Student: What surface of the target does this nanobody cover?

Tutor: It covers a patch of helices, loops and a short stretch of strand on a polymerase nucleotidyl transferase domain-containing protein from Synechococcales, where aromatic side chains lie among charged ones. All structures and binding effects here are computed, not measured.

Student: The target sequence is: MTSIPPPLVTREALRAFTQRLVEHLAPQKVILFGSQARGRARWDSDADILVVMPFEGSSFEQRLTMLQVGASSFPVDLLLCRPEAAAQRYDWGDPFIREALDHGEVLHG

The nanobody starts as: EVQLVESGGGLVQPGGSLRLSCAASGFTLDDYVMAWFRQAPGKEREGVSGINIRRGFTYYADSVKGRFTISSDNAKNTVYLQMNSLRPEDTAVYYCARSVDDKSEFFYEAEYVYWGKGTLVTVSS

A model of the two together, with the target as the first chain:
Amino acid sequence: MTSIPPPLVTREALRAFTQRLVEHLAPQKVILFGSQARGRARWDSDADILVVMPFEGSSFEQRLTMLQVGASSFPVDLLLCRPEAAAQRYDWGDPFIREALDHGEVLHG
Amino acid sequence: EVQLVESGGGLVQPGGSLRLSCAASGFTLDDYVMAWFRQAPGKEREGVSGINIRRGFTYYADSVKGRFTISSDNAKNTVYLQMNSLRPEDTAVYYCARSVDDKSEFFYEAEYVYWGKGTLVTVSS
């Protein structure tokens, strides 16, 4: 027996989360990045997820909707970005957008 | 109570410099995105620069990149906009704004829930 708890984030859980987002919200991209994507996650690490999709208004309200729709049983650090903003931030050198788009694991799109 | 008070505006000749300040009260700067917007007469308000202190990242509109620098002083709970090599097209009322949280996008007005009253910058011979 190991003394290390099982990971909170699994690929099965990520697929289920992503599938629910795709079915209800039709995002353009869903990308896992950070420690989970690099294989360096601890048992209790968050899932860093970039979602690219058009939306009106506040990204805060849209992120709340996504968390409700995704119904994750694991901790999610959700970044939401409009498609035109993702391209612009990539060009600006935003390290989080570049990490996700260049090195992330594509879950959808 | 959240308040944002801009200062440092004025009249300056082309090629000159100004430093704008945004004194914040009622919240901690690094829990949010802080941004400067500007509105020239007869034009739509546009984003100028933003700072996400917690994530350590700054953004600039293409029109000001290389000339303007955004910074913060957390001890004074104040955000600054250093404006160098000023041009007549920089003439505008400059507004400080605070977002909903530290994950907000920079140059979309809908992300910002608190706004200062603005400070006028005039660049003219």

Numbering is sequential along each chain, with no antibody scheme, and each trial changes the baseline, the best binder so far. What does F57->Q + V100->T + E111->S do?

Tutor: It is predicted to be strongly deleterious. In the binder's CDR2, F57 rests on target G93, D94 and P95. In CDR3, V100 meets target F60, while E111 hydrogen-bonds to target S59 and forms a salt bridge with target R82. The variant has no reliable pose, and the three changes cannot be separated.

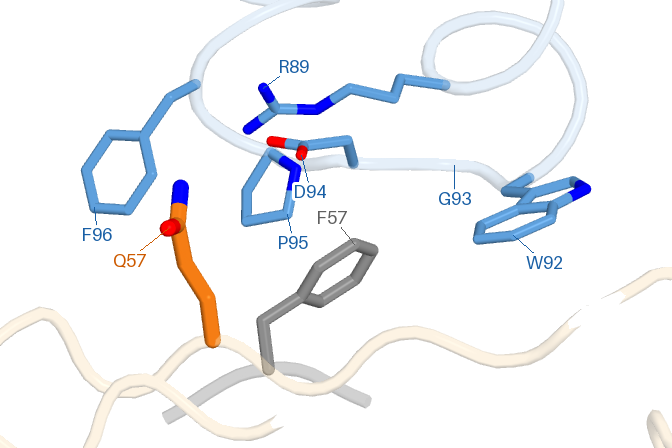
F57->Q near target G93, D94 and P95, with the old side chain gray, the new one orange and target residues blue. The close-ups each come from a single predicted structure, whose polar contacts are dashed; a bond that most other predictions lack is treated as absent in the text.

Student: What about S104->A?

Tutor: The prediction is neutral. Either side chain at this CDR3 position only grazes target S59, so the hydroxyl seems to add little. The baseline keeps serine.

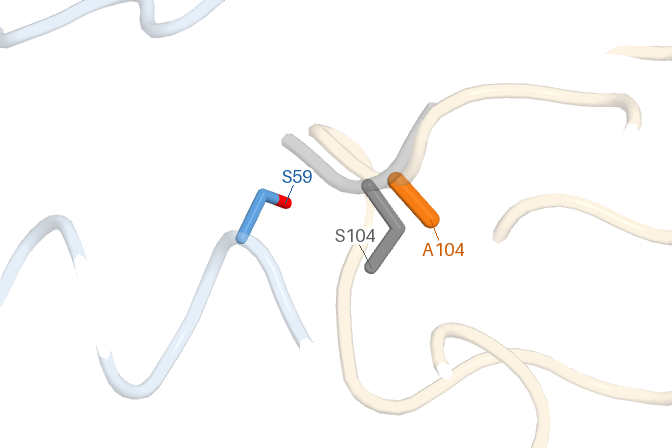
S104->A beside target S59.

Student: And F106->K + E111->D?

Tutor: That pair is predicted to be highly deleterious. Binder F106 only brushes target W92, whereas E111 bonds to target S59 and R82. No dependable pose emerges, but aspartate may be too short, or lysine may be repelled by nearby target arginines.

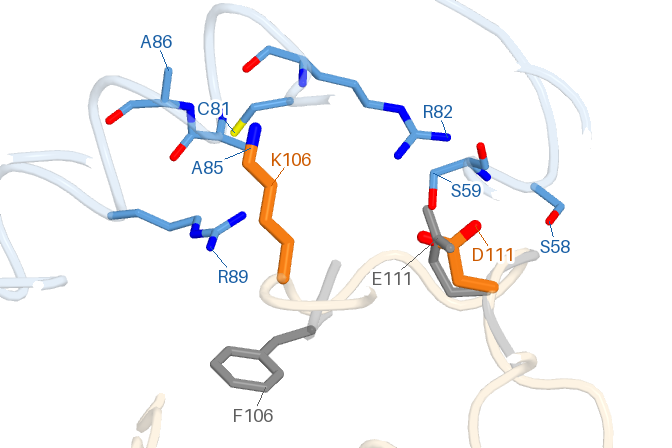
F106->K + E111->D laid onto the baseline pose, near target S59, R82 and R89.

Student: How does E105->K + Y108->M fare?

Tutor: A large deleterious effect is predicted. Both CDR3 residues engage target R82, E105 through a salt bridge and a hydrogen bond to its backbone, Y108 through packing. Reversing the charge beside an arginine plausibly hurts, though the variant's placement is uncertain.

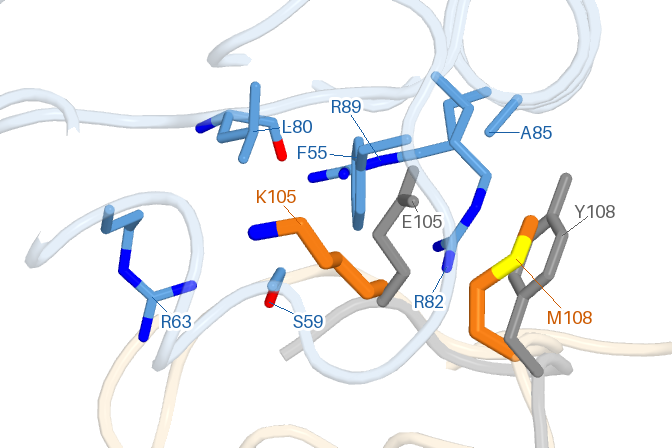
E105->K + Y108->M laid onto the baseline pose, near target S59, R82 and A85.

Student: What happens with F106->I?

Tutor: It is predicted to be beneficial and enters the baseline. The faint touch on target W92 gives way to no steady contact, and binder E111 loses its salt bridge with target R82. These contacts do not explain the gain.

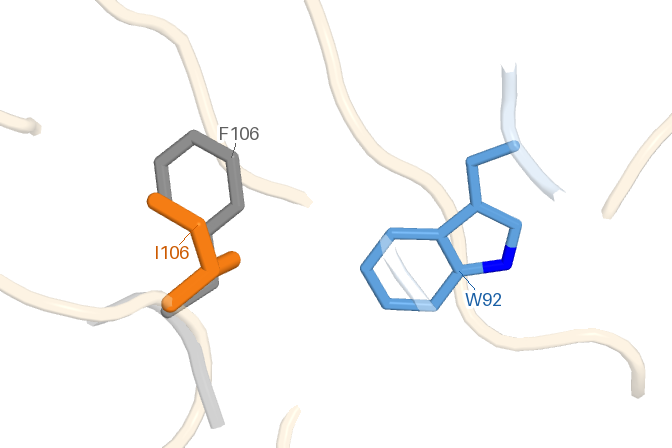
F106->I beside target W92.

Student: And F57->T + E105->Q?

Tutor: This trial is predicted to be strongly deleterious. Threonine removes the ring lying against target D94 and P95, and glutamine removes the charge paired with target R82. Either could matter, and there is no trustworthy pose to inspect.

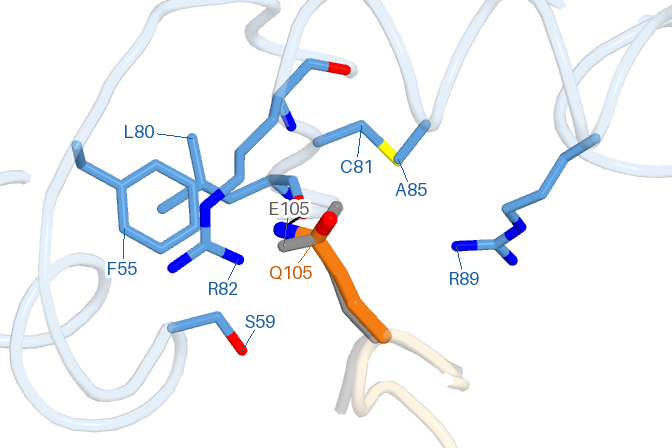
E105->Q near target C81 and R82.

Student: What comes of D101->L + E111->H?

Tutor: The predicted effect is severely deleterious. The binder gives up two CDR3 acids: D101, which pairs with target R63, and E111, which hydrogen-bonds to target S59. The new pose is unresolved, but losing negative charge may suit this arginine-bearing surface poorly.

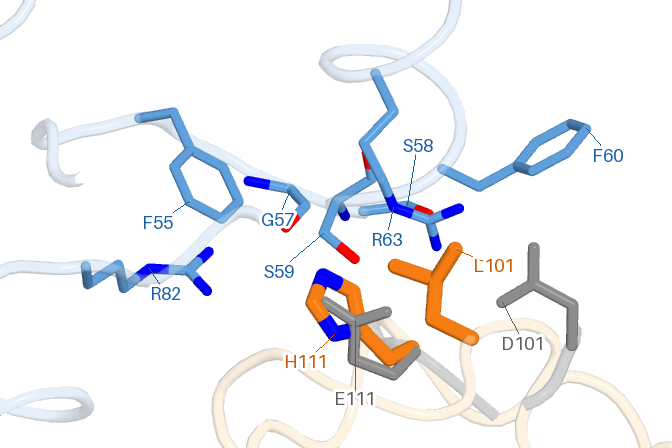
D101->L + E111->H laid onto the baseline pose, near target S59 and R63.

Student: What does Y108->T do?

Tutor: By itself, it is predicted to be strongly deleterious. Tyrosine lies against target R82 and A85, while threonine hardly reaches R82. Binder Y59 and I106 gain packing on target D94 and W92 respectively, but that apparently cannot replace the ring's broad contact.

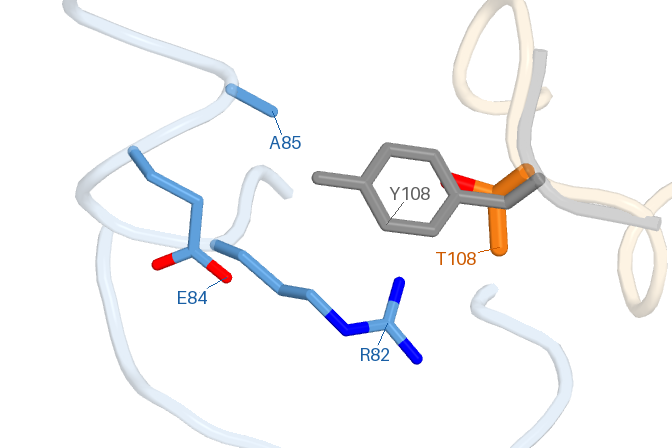
Y108->T near target R82, E84 and A85.

Student: How about F57->Y + Y59->W + D101->E?

Tutor: Together they are predicted to be highly deleterious. In the baseline, F57 covers target D94 and P95, Y59 leans on target W92 and hydrogen-bonds to D94, and D101 pairs with target R63. Each replacement is similar but larger, so crowding is possible, though no reliable pose shows it.

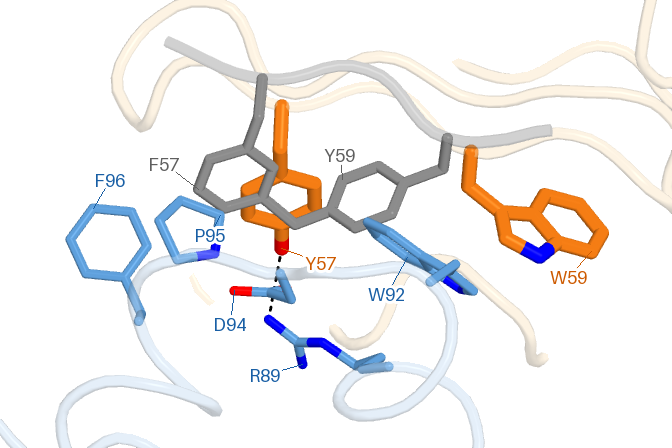
F57->Y + Y59->W near target W92, D94 and P95.

Student: And R55->K + D101->S + S104->N?

Tutor: The prediction is strongly deleterious. Binder R55, in CDR2, sits against target F96, D101 pairs with target R63, and S104 skims target S59 and R63. Losing the salt bridge is one plausible cause, but the variant cannot be placed with confidence.

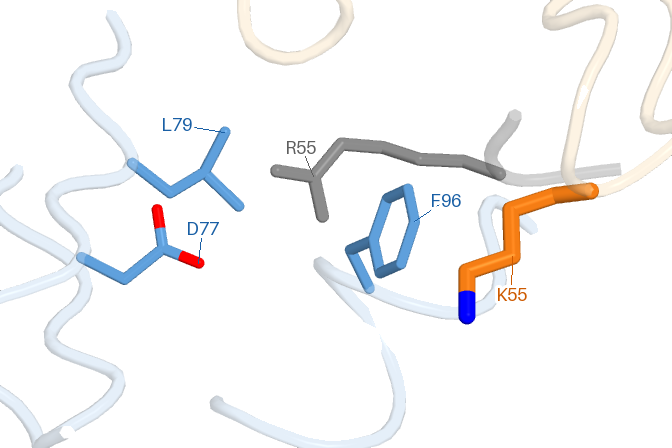
R55->K near target D77, L79 and F96.

Student: What about Y59->P + E105->W + Y108->F?

Tutor: It is predicted to be severely deleterious. The changes remove the hydrogen-bond donor to target D94, the acid facing target R82, and the hydroxyl of the ring on target R82 and A85. Proline may also distort the binder's strand, although the new geometry is uncertain.

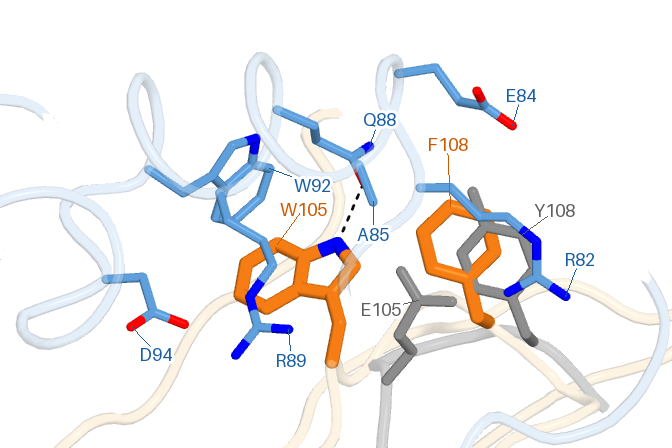
E105->W + Y108->F near target R82, A85 and R89.

Student: How does V100->F + A110->S + E111->G turn out?

Tutor: It is predicted to be beneficial, and all three changes join the baseline. Binder F100 reaches target S58 as well as F60, and S110 keeps alanine's packing on target G57 while adding a hydrogen bond to its backbone. Binder G111 gives up target S59, but E105 now bonds to that residue's backbone instead of target R82's. The added contacts may outweigh the loss, though no single change can take the credit.

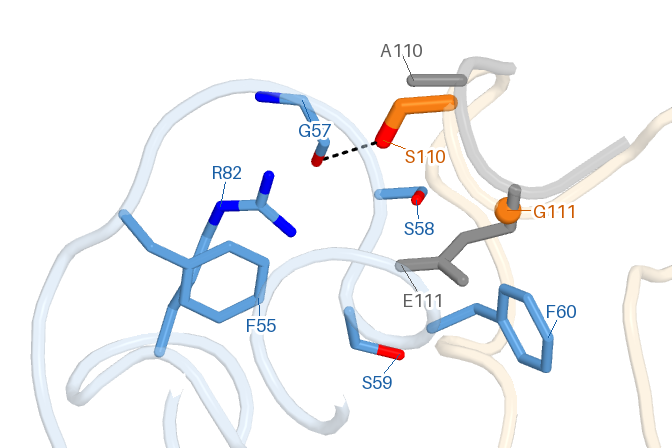
A110->S + E111->G near target G57, S58 and S59.

Student: And V33->I + R55->I?

Tutor: A beneficial effect is predicted, and both are carried forward. Binder position 33, in CDR1, has no steady target contact before or after. Binder I55 meets target F96 as arginine does, while K103 loses some packing on target D77. A nonpolar side chain may suit the phenyl ring better, but I33 could also help indirectly.

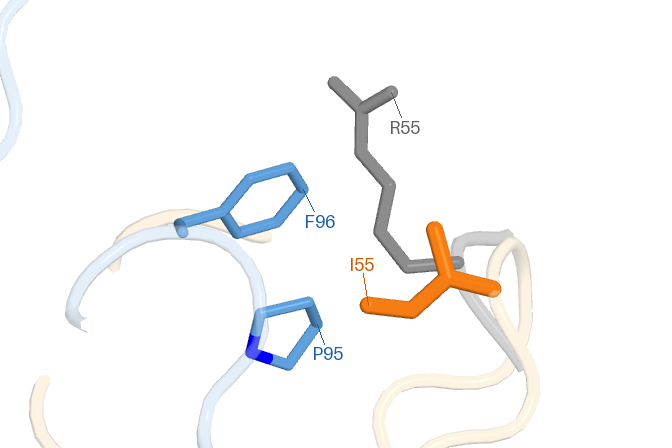
R55->I beside target P95 and F96.

Student: What does Y59->I + F100->G + S104->A do?

Tutor: It is predicted to be strongly deleterious, with no dependable pose. One lost ring serves target W92 and D94, the other target S58 and F60. They are the likelier causes, since S104->A alone is neutral in the starting design.

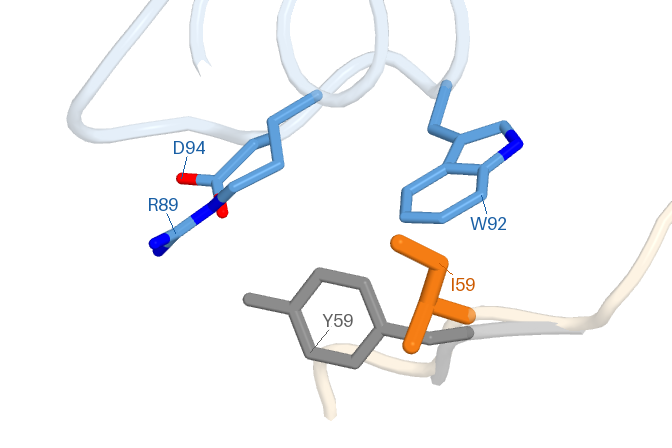
Y59->I laid onto the baseline pose, near target R89, W92 and D94.

Student: How about F57->M + K103->H?

Tutor: The pair is predicted to be deleterious, though less severely. Methionine still covers target G93, D94 and P95. Histidine stays against target L79 but trades lysine's salt bridge with target D77 for a hydrogen bond, which may be the cost. Elsewhere, binder Y108 gains a hydrogen bond to target E84, and Y59 loses packing on target D94.

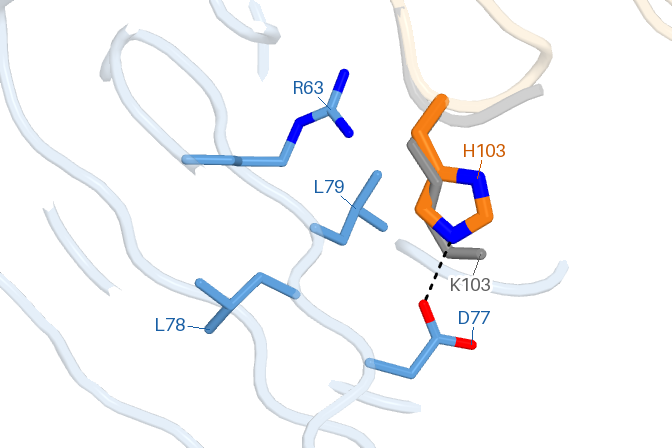
K103->H near target D77 and L79.

Student: And Y59->K + S110->V?

Tutor: A large deleterious effect is predicted. Lysine lacks the ring that fits target W92 and D94, and valine has no hydroxyl to offer target G57. Without a settled pose, both explanations remain inferences.

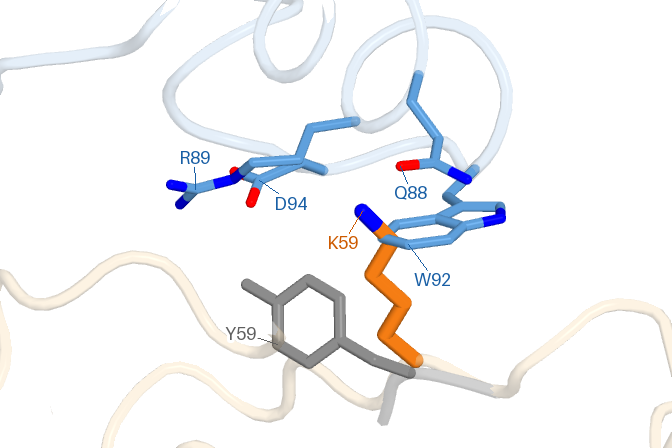
Y59->K laid onto the baseline pose, near target W92 and D94.

Student: What happens with S104->N + S110->G?

Tutor: This trial is predicted to be strongly deleterious. Binder position 104 still only grazes the target, but G110 loses the hydrogen bond and packing with target G57 and merely brushes S58. Binder Y108 shifts from target R82 to G57 and S58, and E105 loses a hydrogen bond to target S59, suggesting that CDR3 rearranges.

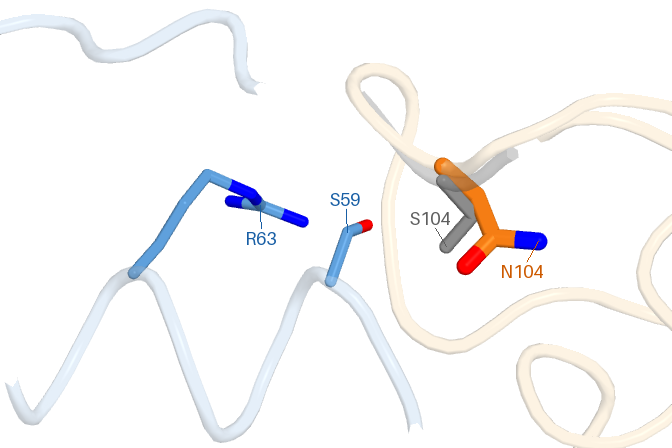
S104->N near target S59 and R63.

Student: Which design is best overall?

Tutor: The one carrying V33->I + R55->I + V100->F + F106->I + A110->S + E111->G. It is predicted to be far better than the start, with a confidently modelled interface. Its sequence is: EVQLVESGGGLVQPGGSLRLSCAASGFTLDDYIMAWFRQAPGKEREGVSGINIRIGFTYYADSVKGRFTISSDNAKNTVYLQMNSLRPEDTAVYYCARSFDDKSEIFYESGYVYWGKGTLVTVSS

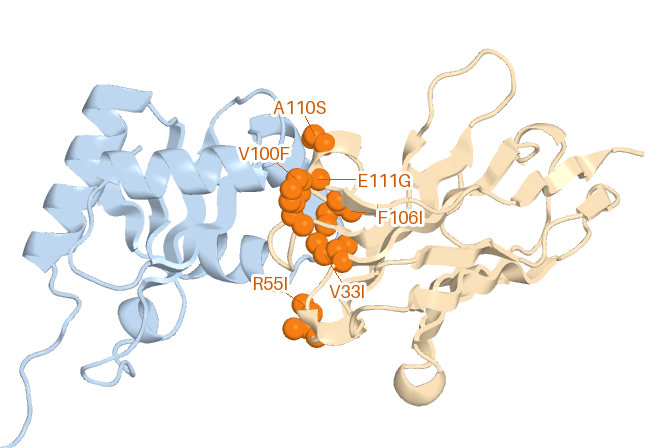
The final complex, with the target pale blue, the binder pale orange and the changed side chains as orange spheres.

Student: So what does this target want from a binder?

Tutor: In CDR2, the predictions favor hydrophobic and aromatic side chains: I55 on target F96, F57 across target G93 to P95, and Y59 on target W92 with a hydrogen bond to D94.

In CDR3, they favor rings, with F100 on target F60, F107 on target W92 and Y108 on target R82 and A85. Isoleucine is preferred to phenylalanine at binder position 106, and meets target R89 and W92 in the final model. Polar partners complete the fit: D101 for target R63, K103 for target D77, E105 for target S59 and S110 for the backbone of target G57.

The clearest thing to avoid is shrinking binder Y108 to threonine. Combined changes also argue, less directly, against replacing the CDR2 rings, removing those CDR3 charges or losing the hydroxyl at 110. Yet the predictions do not require every contact, since binder E111 can give way to glycine alongside F100 and S110.